# Side-chain changes in a minibinder against an antibiotic biosynthesis monooxygenase

The starting design was a 70-residue minibinder that laid two helices against an antibiotic biosynthesis monooxygenase from a Clostridiaceae bacterium.

Target sequence: MKTIIADFKVMPNKLEQFLSLAKELHSKTLTEEGNVSYIFCKKPDSTYDFAFFEVWHDDLAIEKHNRSEHFTRLIPQMVELCEGEPIVQMYEVYNFEAD

Starting binder: DAPREPSLEERLERLARFLEQLFEIEAAMVRERGGGPDVEAHRRRIQAIYDDYRAYEEEAAEEERRREEQ

Modelled complex:
């Protein structure tokens, strides 16, 4: 299992447009069979800082998501509404009982 | 006090940097499986996304000009 955190810093005058796109991305991503979790969050001390906290079954699920119609259509529009490029980090889910 | 609207060039550069992050993630996954990342396939995918985005922006600008000519 893999975890992704994607951080977005939204331009203040673009907030409503960004949230509309994020809502569609969220809704469509939840329909992907390989998606375990897809949570959209706001930083508590900021109006314009958001993140998706994502859990995927495996690498193929992430690759399929990155090539999906909703990702390839919506993500460029969302990036355009940010003050800089979003920041993406990937982690592997640790299994304490693997031995 | 609101941030300045980024130019088209700045917007495309931001998208390119974001897509490079995605490539790095996918490359890390490929290396984890003992493979090497396909740099040329990545460049082709980036170019296709860039071309689609530019065409969308150009089409939107042309529609605005037509409305303003009435």
């Amino acid at each position: 299992m893999k975890t992704i955190i994607a951080d977005f810093k939204v331009m203040p005058n673009k907030l409503e447009q960004f949230l509309s796109l994020a809502k569609e991305l969220h809704s469509k991503t939840l329909t992907e069979e390989g998606n375990v979790s897809y949570i959209f969050c706001k930083k508590p001390d900021s109006t314009y800082d958001f993140a998706f906290f994502e859990v995927w079954h495996d690498d193929l699920a992430i690759e399929k998501h990155n090539r999906s119609e909703h990702f390839t259509r919506l993500i460029p529009q969302m990036v355009e509404l940010c003050e800089g490029e979003p920041i993406v980090q990937m982690y592997e889910v640790y299994n304490f009982e693997a031995d | 006090d609101a941030p300045r609207e980024p130019s088209l060039e700045e917007r495309l550069e931001r998208l390119a940097r974001f897509l490079e992050q995605l490539f790095e993630i996918e490359a890390a996954m490929v290396r984890e499986r003992g493979g090497g990342p396909d740099v040329e396939a990545h460049r082709r995918r980036i170019q296709a996304i860039y071309d689609d985005y530019r065409a969308y922006e150009e089409e939107a600008a042309e529609e605005e000009r037509r409305r303003e000519e009435q």

Helix 1 supplied most of the contacts. Its Leu15, Phe18, Leu22, Ile25 and Met29 covered a largely hydrophobic strip between the target's helices and strands, with polar and charged residues along the edges. The binder's N-terminal loop reached the target loop carrying Met11, Asn13 and Lys14, while helix 2 touched target Glu80 through Tyr53.

Nothing here was measured: the complexes were predicted structures, and every effect on binding was inferred from a computed assessment of their interfaces. Each variant was built on the best design so far, the incumbent, and compared with it. All changes were in the binder.

## Helix 2 and the Glu80 edge

The first variant was I46Y, at a helix 2 isoleucine that had no consistent contact with the target. It ranked far better and became the incumbent. Tyr46 made a hydrogen bond to target Asn66, so the likely benefit was a longer side chain with a polar tip that could span the gap. Its neighbors adjusted too: binder Glu26 and His42 settled against target Glu63, and binder Arg45 no longer had its like-charge encounter with target Arg67.

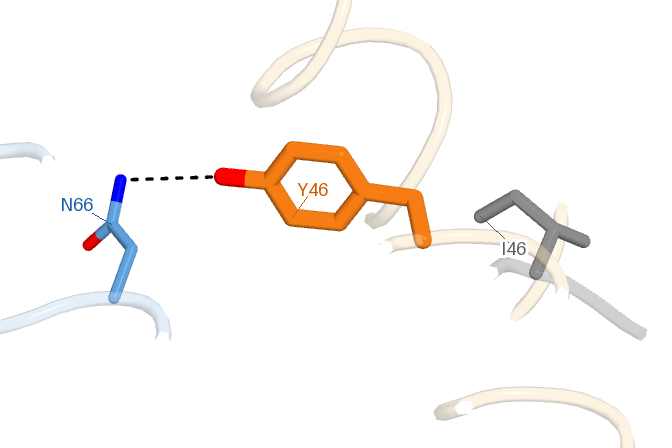
I46Y is shown with target Asn66, with the old side chain in gray, the new one in orange and the target residue in blue. The close-ups each come from a single predicted structure, whose polar contacts are dashed; the text goes by what most predictions agree on, which may be fewer bonds.

P3E/R11H changed a loop proline that only grazed target Asn13 and a helix 1 arginine that lay against target Glu80 and formed a salt bridge with it. The calculation disfavored the pair. Glu3 found no lasting partner, and His11 still touched Glu80 but without the bridge. Histidine is shorter and mostly uncharged, which could explain the loss, although the loop change may have contributed.

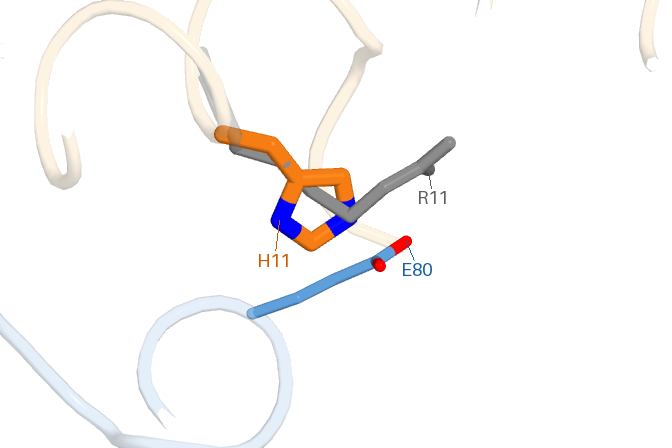
R11H is shown with target Glu80.

E57Y replaced a helix 2 glutamate whose negative charge sat close to that of target Glu80. This variant ranked lower. Tyr57 rested against Glu80, but binder Tyr53 lost its hydrogen bond to that residue and bonded to the backbone of target Arg73 instead. Binder Arg14 gained contact with target Glu85, and binder Arg45 again came near the like charge of target Arg67. These rearrangements may have offset any relief from removing the acid.

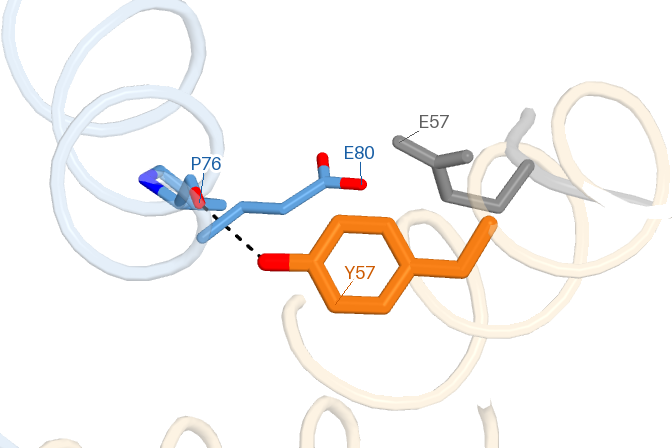
E57Y is shown with target Pro76 and Glu80.

## Charged positions along the helices

In E26S/E32R, both of the original glutamates had mixed surroundings. Glu26 hydrogen-bonded to target Asn66 while lying against the similarly charged Glu63, and Glu32 formed a salt bridge with target Lys2 near the target's acidic Glu92. The result ranked far worse, with no reliable placement of the binder. Serine may have been too short to reach Asn66, and arginine would have faced a positive charge at Lys2, but the two effects could not be separated.

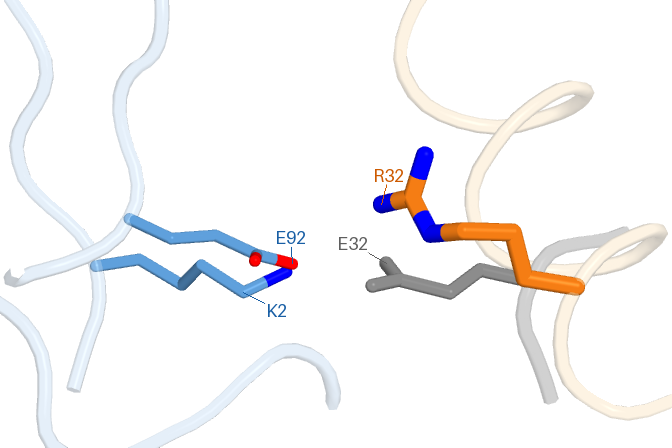
E32R is shown with target Lys2 and Glu92.

E64R reversed a charge far along helix 2, where the glutamate had no regular target partner. The ranking was essentially unchanged, and the incumbent stayed. Arg64 found no partner either, as would be expected for a position outside the interface.

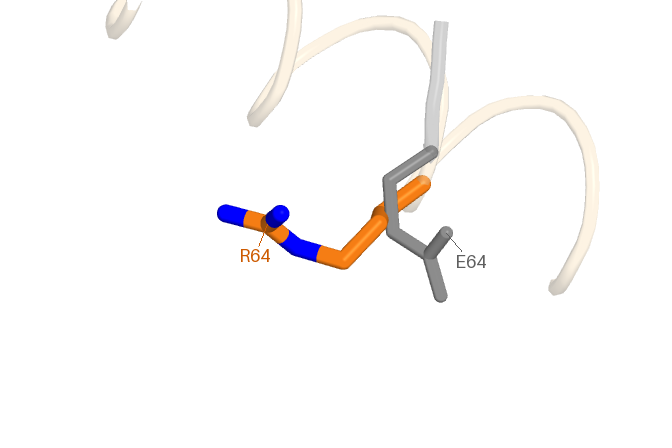
E64R is shown with no target residue near enough to draw.

L15A/E32L shortened the leucine covering target Pro76 and Val79 and replaced the glutamate paired with target Lys2. It was strongly disfavored, and the calculation could not settle on a bound arrangement. Alanine would offer much less hydrophobic surface, while leucine could not pair with a lysine. Either loss might have been responsible.

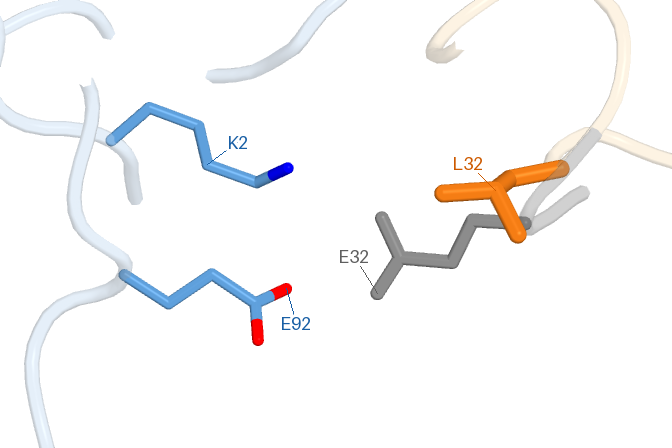
E32L is shown with target Lys2 and Glu92.

R11K exchanged the arginine bridging to target Glu80 for the other long, basic residue. It ranked about level with the incumbent and was not carried forward. Lys11 preserved both the side-chain contact and the salt bridge. Together with the earlier histidine variant, this suggested that reach and positive charge mattered more here than arginine's particular shape.

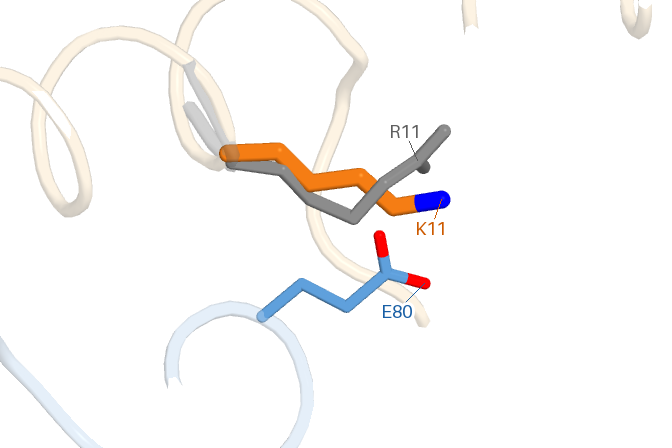
R11K is shown with target Glu80.

R33M altered the helix 1 arginine that formed salt bridges with target Asp59 and Glu63. This change alone ranked far lower and left the binder's position uncertain. Methionine has much of arginine's length but no charge, so the acidic patch probably needed a positive partner.

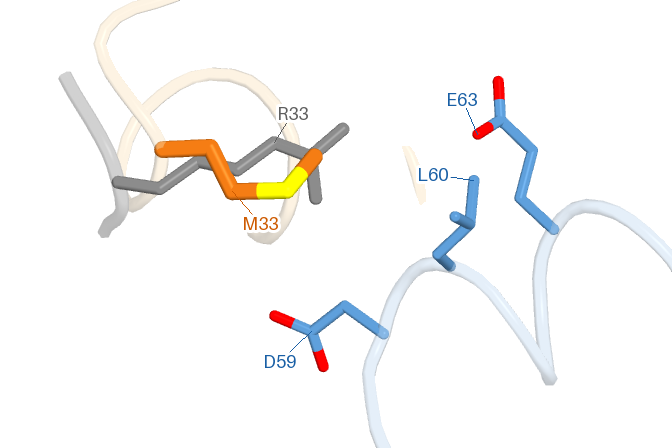
R33M is shown with target Asp59, Leu60 and Glu63.

## The N-terminal loop and the body of helix 1

E5D/I25L combined two conservative changes. Glu5 had a hydrogen bond to target Asn13 and a salt bridge to Lys14, while Ile25 sat on target Val88 and Met90. The combination ranked worse. Leu25 kept both partners and binder Arg14 picked up target Glu85, but Asp5 lost its hold on the target loop. An acid shorter by one carbon may simply have failed to reach, though a cost from the leucine could not be excluded.

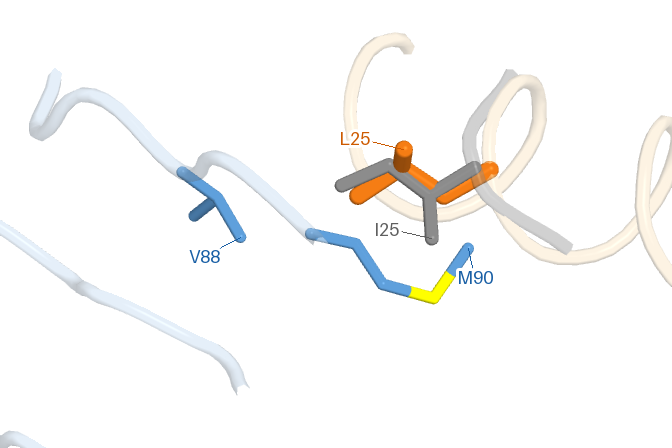
I25L is shown with target Val88 and Met90.

E5R put a positive charge in place of that same glutamate, the partner of target Asn13 and Lys14. It was disfavored by the calculation. Arg5 left both residues and formed a salt bridge with target Glu80. Since binder Arg11 already served Glu80, the new pairing may have been poor compensation for giving up the loop.

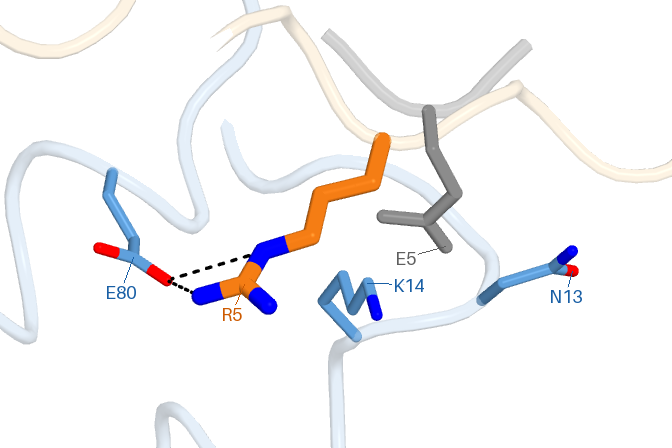
E5R is shown with target Asn13, Lys14 and Glu80.

V30P changed a helix 1 valine that only brushed target Glu63. The variant ranked far worse, and no trustworthy complex emerged. So slight a contact was unlikely to explain this. Proline lacks the backbone NH needed for helical hydrogen bonding, and it probably distorted the stretch presenting binder Met29, Glu32 and Arg33.

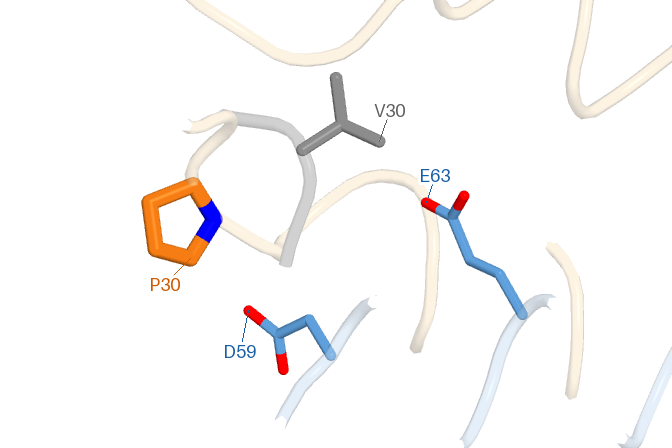
V30P is shown with target Asp59 and Glu63.

## The hydrophobic strip

F18Y added a hydroxyl to the ring nestled among target Ile75, Val79, Pro86 and Val88. It ranked lower. Tyr18 touched the same residues, so the contacts alone did not explain the drop. One possibility was the cost of burying a polar group in a nonpolar pocket.

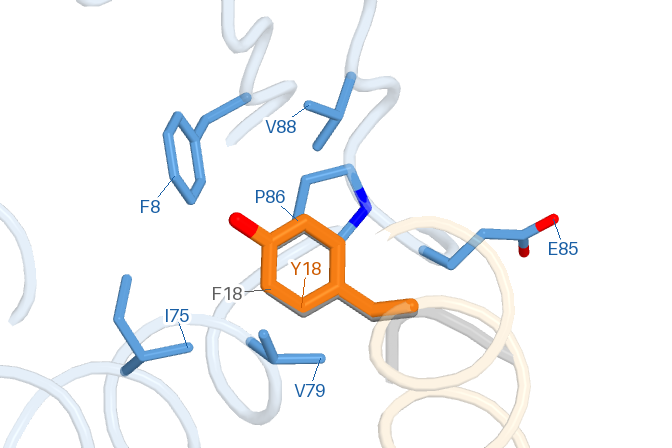
F18Y is shown with target Phe8, Ile75, Val79, Glu85, Pro86 and Val88.

With I25V, the side chain lying across target Val88 and Met90 became one carbon smaller. The calculation disfavored it. Val25 retained Met90 but lost Val88, and although binder Arg14 gained target Glu85, the smaller residue apparently left this part of the strip underfilled.

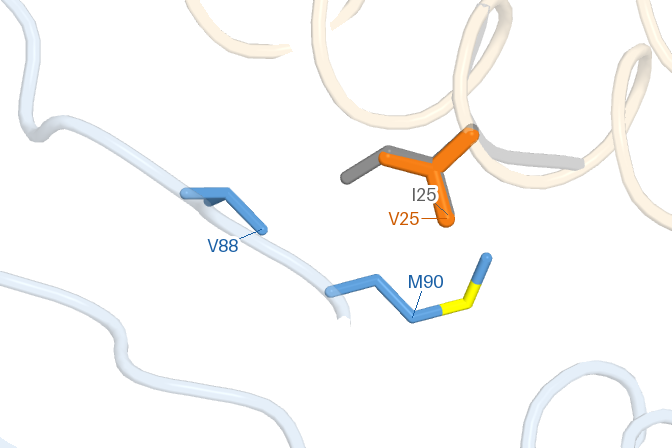
I25V is shown with target Val88 and Met90.

R11Q/M29Y replaced the arginine paired with target Glu80 and the methionine fitted among target Asp59, Ile62 and Met90. This pair ranked far lower, with no dependable binding geometry. Glutamine could not keep the salt bridge, and a rigid tyrosine ring may have fitted badly where a flexible chain had been. Neither change was tested alone.

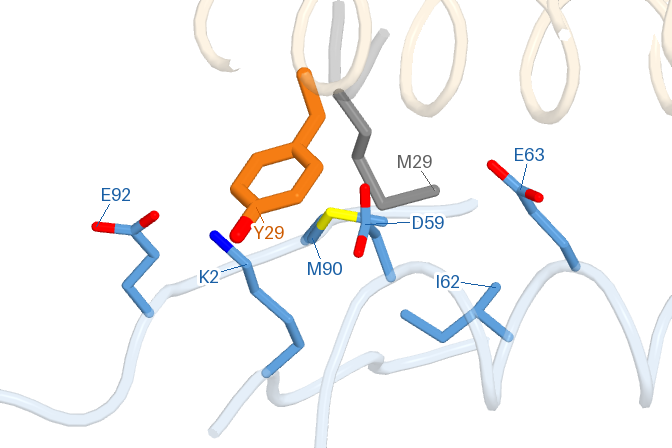
M29Y is shown with target Lys2, Asp59, Ile62, Glu63, Met90 and Glu92.

F18V/I25L changed both the ring in the target's Ile75, Val79, Pro86 and Val88 pocket and the isoleucine over target Val88 and Met90. It was heavily disfavored, and the prediction gave no convincing complex. Leu25 had been compatible with a bound structure in E5D/I25L, which made the space left by Val18 the likelier cause.

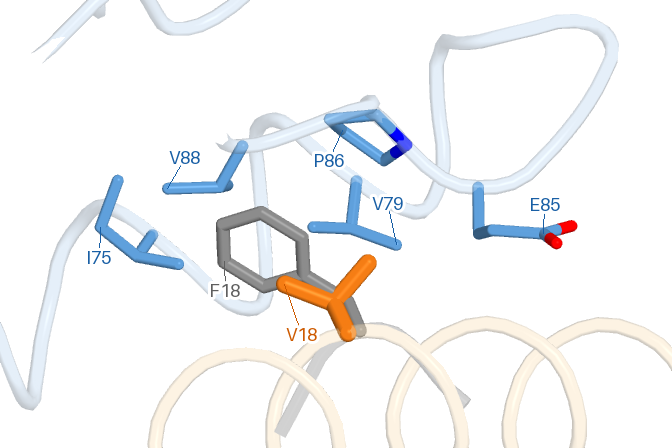
F18V is shown with target Ile75, Val79, Glu85, Pro86 and Val88.

I25M/A60Q again replaced the isoleucine on target Val88 and Met90, this time alongside a helix 2 alanine with no stable target contact. It ranked better, and both changes entered the incumbent. Met25 kept Met90 and reached target Ile4 in place of Val88, while binder Leu22 also lost Val88. Gln60 remained clear of the target. Methionine's longer, flexible reach was a plausible explanation, but an indirect contribution from Gln60 could not be ruled out.

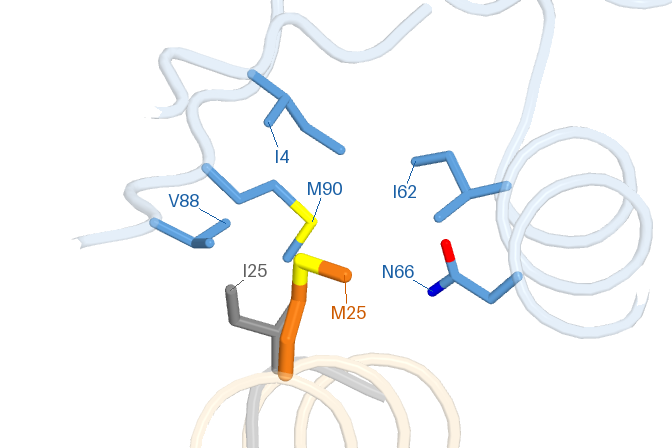
I25M is shown with target Ile4, Ile62, Asn66, Val88 and Met90.

## Helix 2 opposite Arg67 and Glu80

R45D reversed the charge of a binder arginine that, in the incumbent, lay against target Arg67. The calculation favored it, making it the new incumbent. Asp45 kept the contact and added a salt bridge. Arg67 also gained a salt bridge from binder Glu26 and a hydrogen bond from binder His42, and binder Leu22 recovered target Val88. Replacing a like charge with an opposite one seemed to have organized a polar network around the target's arginine.

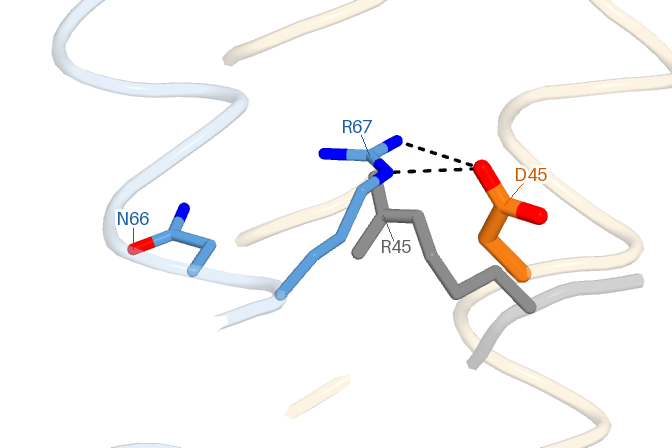
R45D is shown with target Asn66 and Arg67.

R4D/E57Y paired a change at a loop arginine lacking any persistent target contact with another replacement of the glutamate near target Glu80. The variant ranked worse. Asp4 made no steady contact, Tyr57 touched Glu80 and hydrogen-bonded to it, and binder Pro6 lost target Met11. The loop may have been disturbed, but Tyr57 had also been disfavored on its own, so neither change could be singled out.

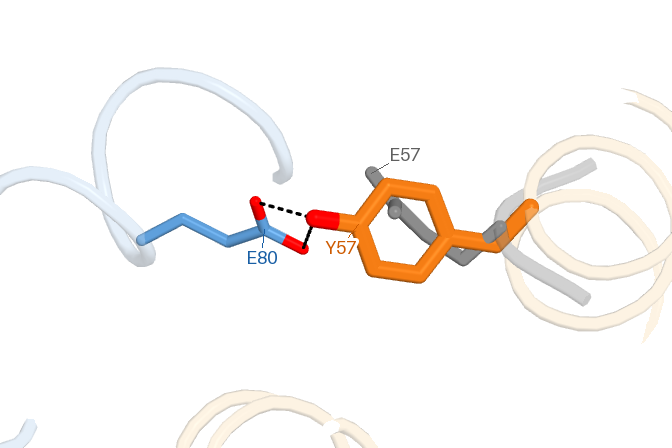
E57Y is shown with target Glu80.

## The resulting design

The best design overall carried I25M/R45D/I46Y/A60Q. It ranked far higher than the start and had a confidently predicted interface, though whether it really binds remained unknown.

Final binder: DAPREPSLEERLERLARFLEQLFEMEAAMVRERGGGPDVEAHRRDYQAIYDDYRAYEEEQAEEERRREEQ

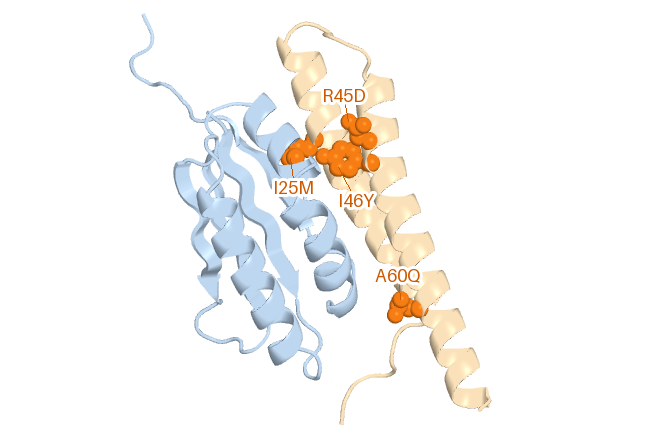
The whole final complex is shown with the target in pale blue, the binder in pale orange and the side chains that differ from the start as orange spheres.

## What the predictions favored for this target

The predictions favored a well-filled hydrophobic face on an unbroken helix 1. Binder Phe18 suited the target pocket of Ile75, Val79, Pro86 and Val88, flanked by binder Leu15 and Leu22. The best design had flexible methionines at positions 25 and 29, reaching target Ile4, Ile62 and Met90. Tyrosine at 18, valine at 25 and proline at 30 were each disfavored alone, while valine at 18, alanine at 15 and tyrosine at 29 appeared only in strongly disfavored pairs.

Around that face, the calculation preferred complementary charges with enough reach: binder Glu5 for target Asn13 and Lys14, arginine or lysine at 11 for target Glu80, and binder Arg33 for target Asp59 and Glu63. Binder Glu32 stayed paired with target Lys2, although its own contribution was never isolated. Removing the charge at 33 or reversing it at 5 was disfavored.

On helix 2, the favored choices were Tyr46, hydrogen-bonding to target Asn66, and Asp45, joining binder Glu26 and His42 around target Arg67. Not every like-charge pairing rewarded replacement, however: both variants with tyrosine at 57 ranked below their incumbents, and the best design kept Glu57 beside target Glu80.